# A minibinder on the strands and loops of a DUF4343 protein

The surface covered by this binder consisted mainly of strands, with nonpolar and aromatic side chains lying among charged ones and with loops and a piece of helix at the margins. It belonged to a DUF4343 domain-containing protein from Chitinophagaceae. The 63-residue minibinder met it with two helices and a loop.

Target sequence: MSLYDTLVARLEGKWTIRSIQLRQTGQLSARDFSTFIKPVVPNIFIAGIFQNKEDFKKVTEELSDAEEILISTIIPDIQAEARFYIMNGVVMDLAFYEGSADLQAGEKFAADFIAENKGGLPQAVVVDITFSGQTGWFVLEFNACWVQG

Starting binder sequence: MEEKIGGFTIEEVMNMLEGFAESFPRLLSKIENAKSSKERKMYEELYEKVEKVFEKFLKAISQ

Co-folded model of the target and the binder:
């Protein structure tokens, strides 16, 4: 498991705008559903919105009950995403942009995020930020490589 | 005991390389499929920015 895969769950809510929890597949109860669930280990199941435990078990039945997942509240009205490269606590530049949103505001958001959080981030990190028409820019995830063995 | 490359951990280097490996093909596709000259120019400028960041990163890890 990469440190990057769970980093988003440790951020303050002002950056992620949503509740994000690190859980295990066997720990979910009925009230944990109607949420976005993704595997911590990339691609061991297709991330998505699961309405109930039965639907979730269909995609995880061959997995250990201890398999780690991220569960988060759903942010509606996603309109854009951007990717930033950060090295030694400095925003190096935008790496990718898609959608329709105020990119200068996104660049400021990323800079503010790094200025406040750099002490807790890896020295090199790729940060994905996303724009919602309802919430503004927020941190979506950190790009991480899952390297076996 | 952690092995470093240019002051970065192996995990940090791999994270960055994965980001570049994903970004370049997506930007090339956006340039190729652009619907207007304004859109094409925007993605061409982004591609150039990413190239400069990639060159800085490669220089940093080639110590």
């Amino acid at each position: 498991m990469s440190l990057y895969d769970t980093l988003v769950a440790r951020l303050e809510g002002k950056w992620t705008i949503r509740s994000i929890q690190l859980r295990q597949t066997g720990q979910l109860s009925a009230r944990d559903f109607s949420t976005f669930i993704k595997p911590v280990v990339p691609n061991i199941f297709i991330a998505g919105i699961f309405q109930n435990k039965e639907d979730f078990k269909k995609v995880t039945e061959e997995l250990s009950d201890a398999e780690e997942i991220l569960i988060s509240t759903i942010i509606p009205d996603i309109q854009a995403e951007a990717r930033f490269y950060i090295m030694n606590g400095v925003v190096m530049d935008l790496a990718f942009y898609e959608g329709s949103a105020d990119l200068q505001a996104g660049e400021k958001f990323a800079a503010d995020f790094i200025a406040e959080n750099k002490g807790g981030l890896p020295q090199a990190v790729v940060v994905d930020i996303t724009f919602s028409g309802q919430t503004g820019w927020f941190v979506l995830e950190f790009n991480a490589c899952w390297v076996q063995g | 005991m952690e092995e470093k490359i240019g002051g970065f951990t192996i995990e940090e280097v791999m994270n960055m390389l994965e980001g570049f490996a994903e970004s370049f093909p997506r930007l090339l596709s956006k340039i190729e499929n652009a619907k207007s000259s304004k859109e094409r120019k925007m993605y061409e400028e982004l591609y150039e920015k990413v190239e400069k960041v990639f060159e800085k990163f490669l220089k940093a890890i080639s110590q």

All structures and binding effects here were computed estimates that experiments would have to confirm. Each mutant was made from, and compared with, the best design so far, called the template.

## The strand surface and its margins

The first mutation was V to I at position 53, in the binder's second helix, where valine rested against target Y85, M92 and D93. With isoleucine present, the binder's hold was predicted to tighten, and this mutant became the template. Isoleucine touched the same residues, so its extra carbon probably filled the space more snugly.

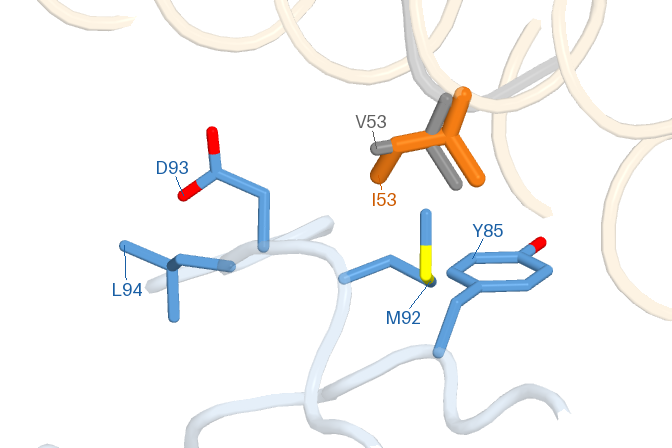
V to I at position 53, with the old side chain gray, the new one orange and target Y85, M92, D93 and L94 blue. In every panel, a dashed line is a polar contact in that particular model; the text counts only contacts that most of the models share.

In the first helix, N to I at position 15 replaced an asparagine that touched target Y4 and C145 and hydrogen-bonded to the N143 backbone. Adding this mutation was expected to weaken binding. Isoleucine lay against target Y4 and A144, but its side chain could not hydrogen-bond, a likely source of the loss.

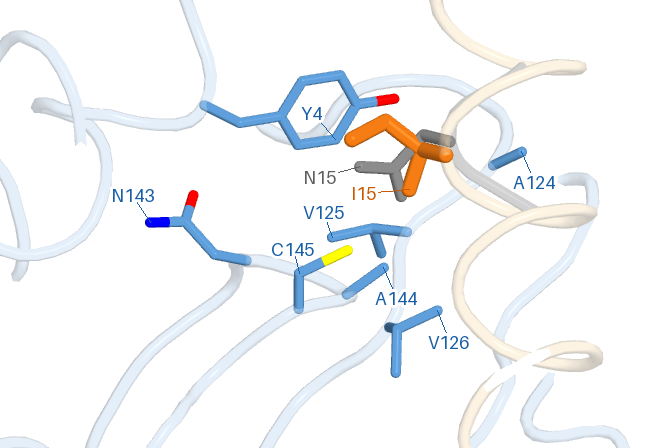
N to I at position 15, near target Y4, N143, A144 and C145.

The binder was next altered by K to L at position 49, where the second-helix lysine formed a salt bridge with target D93. Its modelled grip was greatly loosened. No reliable bound arrangement emerged, which suggested that the charge pair helped to locate this helix.

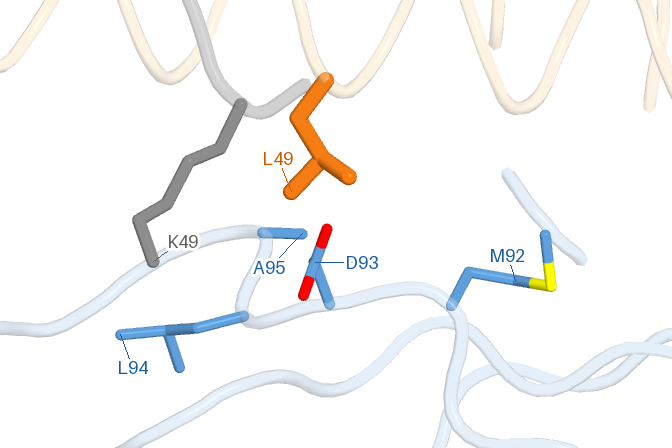
K to L at position 49, beside target M92, D93, L94 and A95.

## Along the first helix

One mutant combined E to V at position 11 with R to Y at position 26. The glutamate had hydrogen-bonded to target S2 and touched Y4, while the arginine had paired with target E81 and E98, lying against F96 and near the like-charged R83. The computed consequence was much worse binding. Valine kept only the Y4 contact, and tyrosine touched F96 and hydrogen-bonded to E98. Losing the S2 bond or the salt bridges could have been responsible, but the two mutations were not tested separately.

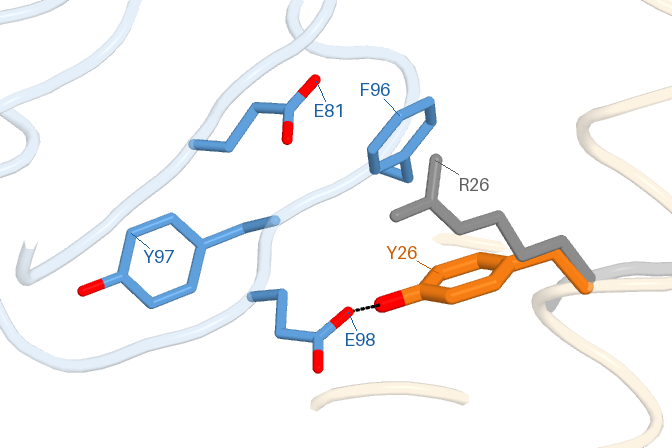
R to Y at position 26, among target E81, F96, Y97 and E98.

E to T at position 12 replaced a glutamate that ran along target P122, Q123 and A124 and hydrogen-bonded to the Q123 backbone. For this mutant, predicted binding deteriorated sharply. The binder could not be placed with confidence. Threonine, short and branched near the backbone, may have lacked the necessary reach or suited the helix poorly.

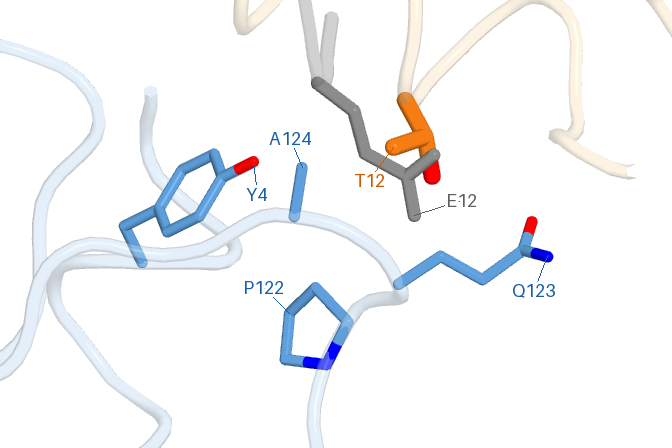
E to T at position 12, with target Y4, P122, Q123 and A124.

E to Q at position 18 changed a residue lying against target C145. With glutamine in place, the hold was predicted to stay about the same, and the template was kept. The contact persisted, so it apparently did not need a negative charge.

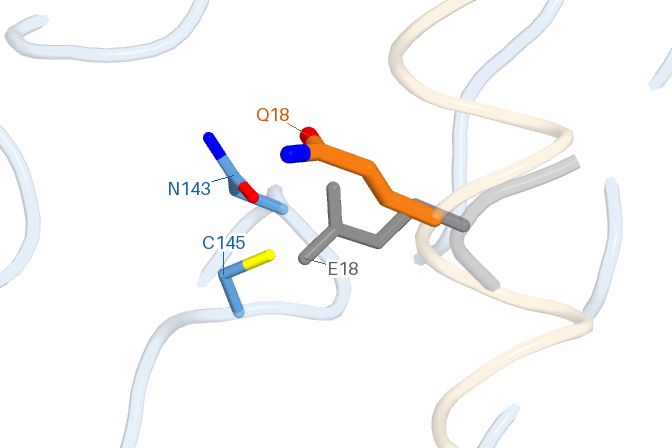
E to Q at position 18, next to target N143 and C145.

## Where both helices meet the target

The next mutant paired E to F at position 18 with M to K at position 42. The glutamate had touched target C145, and the second-helix methionine had only grazed target Y97. Adding both was expected to make binding tighter, and the pair entered the template. Phenylalanine merely brushed target N143 and A144, whereas lysine lay against Y97 and hydrogen-bonded to its backbone, as binder Y43 lost its own bond there. The contacts made lysine a plausible contributor, but neither mutation could be credited alone.

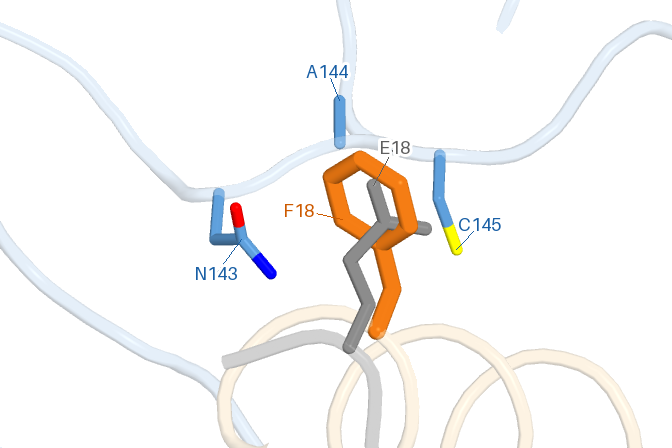
E to F at position 18, near target N143, A144 and C145.

The second helix was then altered by L to Q at position 46, where leucine nestled against target L94 and F96. The predicted grip became far looser. Glutamine kept only F96, while binder K42 lost its backbone hydrogen bond and binder K49 its salt bridge. A polar amide probably made a poor partner for this greasy patch.

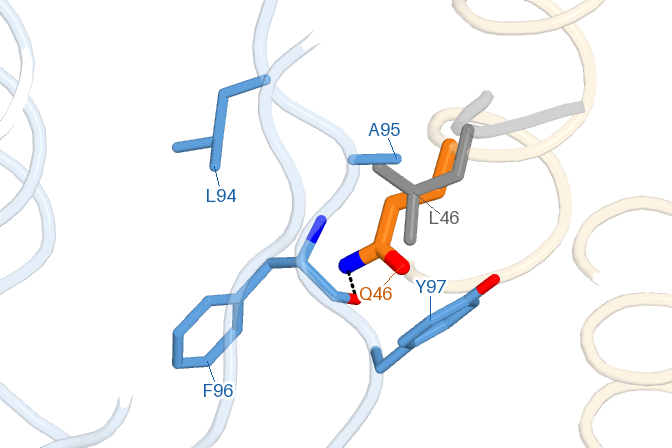
L to Q at position 46, facing target L94, A95, F96 and Y97.

E to D at position 22 shortened a first-helix side chain that formed a salt bridge with target R83. The modelled result was a large loss of binding. Aspartate retained the bridge and touched target A144, but binder K30 and L46 lost contact with target F96, and binder K42 lost its hydrogen bond. Maintaining the bridge with a shorter side chain may have pulled the binder out of position.

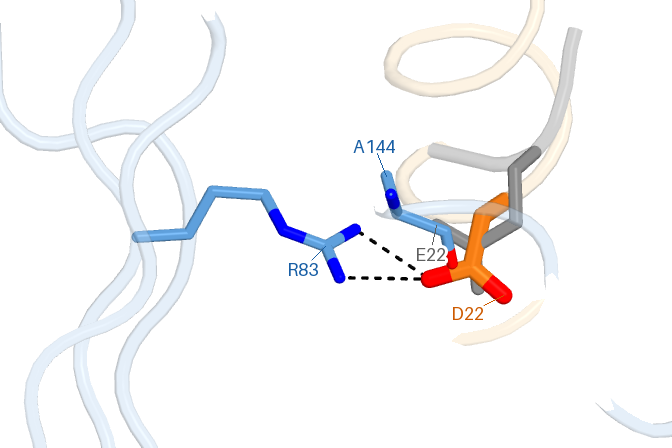
E to D at position 22, with target R83 and A144.

L to R at position 46 again replaced the leucine lying on target L94 and F96. For this mutant, binding was predicted to fall steeply. Arginine only skimmed target L94, A95, F96 and L103. Together with the glutamine result, this suggested that the site needed close nonpolar packing.

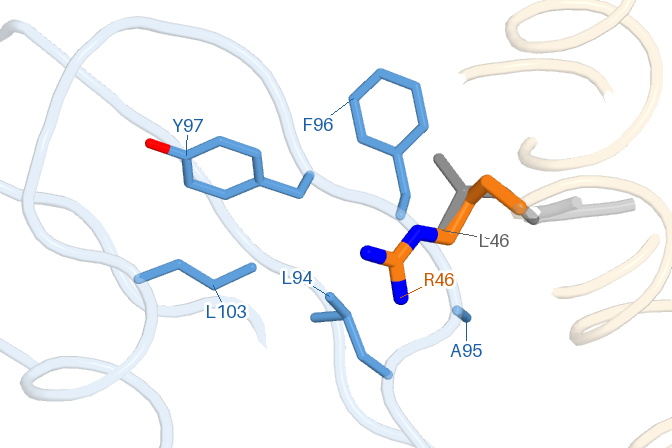
L to R at position 46, near target L94, A95, F96 and L103.

## The binder's loop and the start of the first helix

E to A at position 12 removed the glutamate that, in this template, touched target P122 and Q123 and bonded to the Q123 backbone. With alanine there, the computed hold loosened greatly. It made only faint contact with target Y4 and A124, and a methyl group presumably could replace neither the packing nor the hydrogen bond.

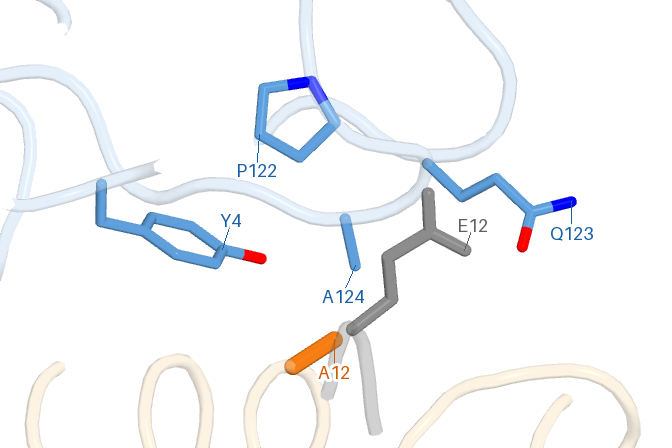
E to A at position 12, beside target Y4, P122, Q123 and A124.

F to Y at position 8 came together with E to D at position 11. The loop phenylalanine had sat among target M87, N88, Q123 and A124, and the glutamate against target Y4. Adding the pair was expected to make binding much weaker. Tyrosine hydrogen-bonded to N88 but left M87, aspartate scarcely reached Y4, and binder F20 lost its backbone hydrogen bond to target Y85. Either mutation might have disturbed the fit.

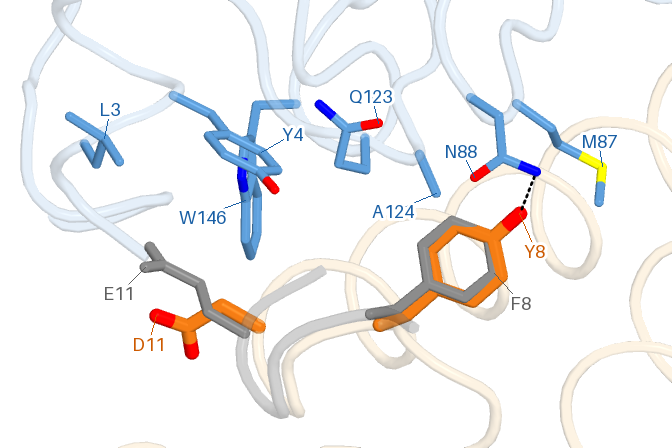
F to Y at position 8 and E to D at position 11, with target Y4, M87, N88, Q123 and A124.

The same phenylalanine was then altered alone, by F to N at position 8. The modelled grip slackened severely. Asparagine hydrogen-bonded to target N88 but lost all of the ring's packing, and the bond from binder F20 to target Y85 again disappeared. A polar contact seemed a poor exchange for a nonpolar ring against M87.

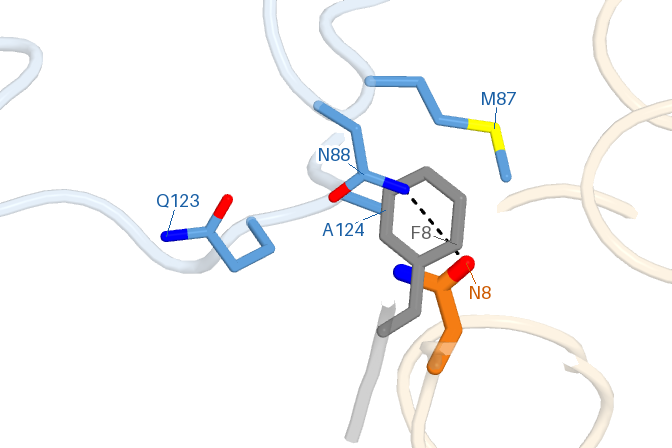
F to N at position 8, among target M87, N88, Q123 and A124.

## Across the target's strands

Y to H at position 43 replaced a second-helix tyrosine that hydrogen-bonded to target E98. The predicted consequence was far poorer binding. Histidine found no lasting contact, and binder K42 and L46 each lost an interaction. The smaller ring probably could not span the distance to E98.

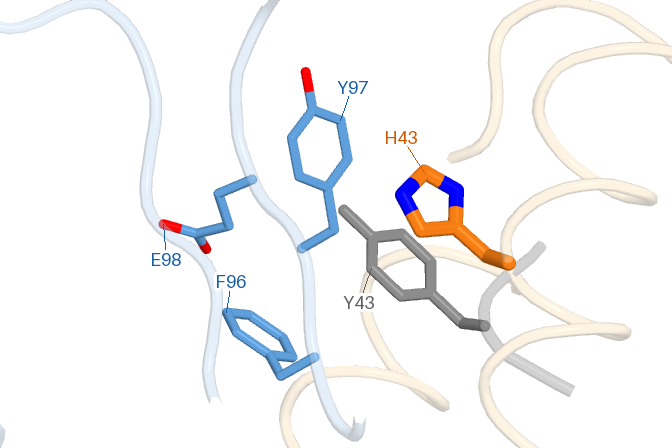
Y to H at position 43, near target F96, Y97 and E98.

I to N at position 53 exchanged the isoleucine lying on target Y85, M92 and D93 for a polar residue of similar size. For this mutant, computed binding deteriorated drastically. No dependable placement was found, but the acceptance of valine and the gain with isoleucine pointed to a need for nonpolar bulk.

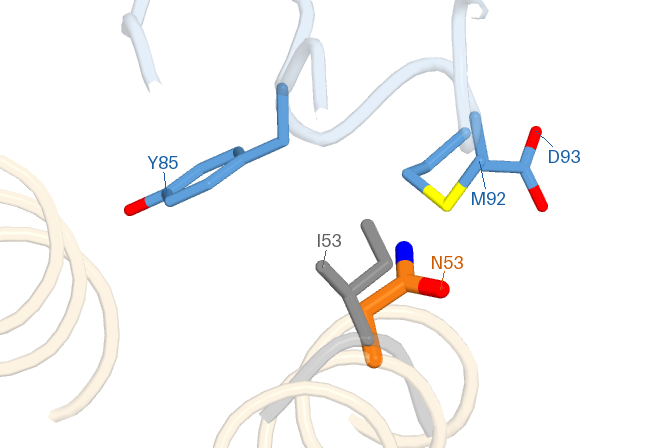
I to N at position 53, overlaid on the template's pose, with target Y85, M92 and D93.

S to D at position 23 changed a first-helix serine that hydrogen-bonded to target Y85. With aspartate present, the hold was predicted to tighten, and the mutation was carried into the template. Aspartate kept the Y85 bond and added a salt bridge to target R83, which already paired with binder E22. This additional charge pair likely outweighed the loss of the bridge between binder R26 and target E81.

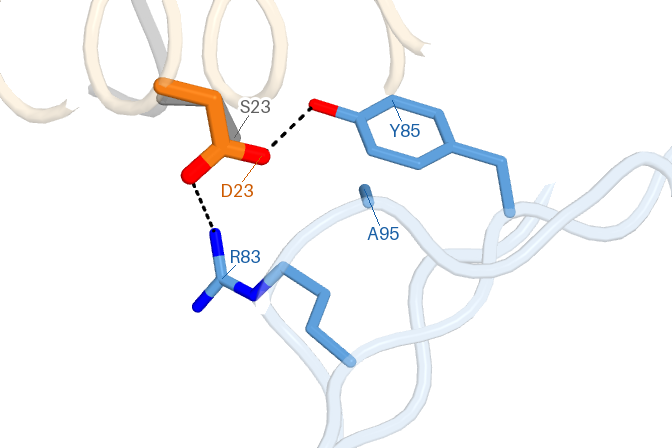
S to D at position 23, beside target R83, Y85 and A95.

## The margin around target Y4

E to N at position 12 replaced the glutamate that lay along target P122, Q123 and A124 and bonded to the Q123 backbone. Adding it was expected to make little difference to binding, and the template stayed as it was. Asparagine gave up those contacts and hydrogen-bonded to target Y4. That alternative bond may explain why it fared better than threonine or alanine, although those were tried on earlier templates.

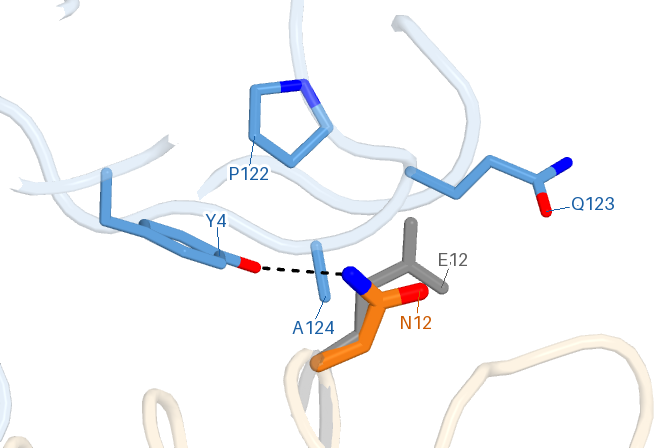
E to N at position 12, with target Y4, P122, Q123 and A124.

The binder was also altered by N to S at position 15, where asparagine touched target Y4 and bonded to the N143 backbone. Its predicted grip was essentially unchanged, and the mutation was not adopted. Serine preserved both interactions and also bonded to N143 through its own backbone. Set beside the isoleucine result, this suggested that hydrogen bonding mattered more here than size.

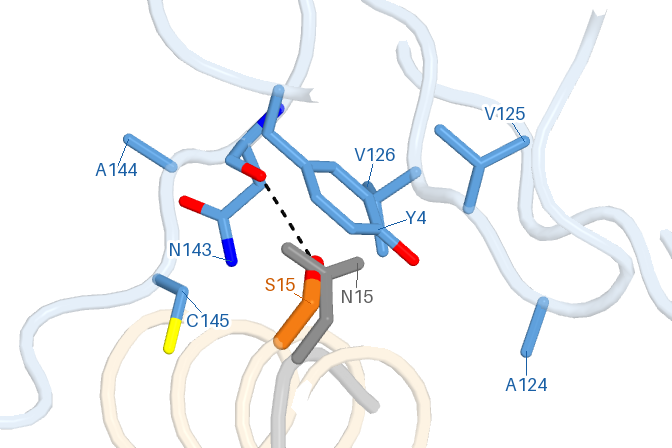
N to S at position 15, near target Y4, N143, A144 and C145.

## The whole interface

The best design carried E to F at position 18, S to D at position 23, M to K at position 42 and V to I at position 53. It was predicted to bind far better than the starting binder, with a confidently modelled interface.

Final binder sequence: MEEKIGGFTIEEVMNMLFGFAEDFPRLLSKIENAKSSKERKKYEELYEKVEKIFEKFLKAISQ

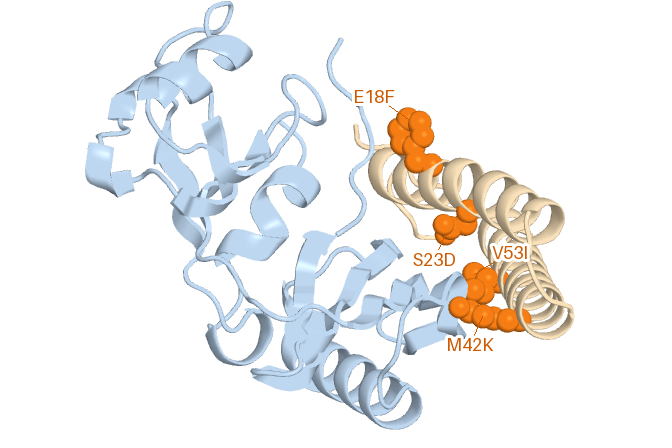
The final complex, with the target pale blue, the binder pale orange and the side chains that differ from the start as orange spheres.

The predictions favored a binder with nonpolar anchors: phenylalanine at position 8 against target M87 and A124, leucine at 46 against target L94 and F96, and isoleucine at 53 against target Y85 and M92. Around these they favored polar groups with the appropriate charge and reach, namely glutamate at 22 and aspartate at 23 for target R83, lysine at 49 for target D93, and tyrosine at 43 for target E98. Binder positions 12 and 15 allowed some choice provided a hydrogen bond to the target survived, with glutamate or asparagine at 12 and asparagine or serine at 15. Phenylalanine at 18 and lysine at 42 were supported only as a pair.

The predictions argued against putting polar residues at the anchors, shortening the side chains at 22 and 43, placing threonine or alanine at 12, and trading the polar contacts at 15 and 49 for nonpolar bulk.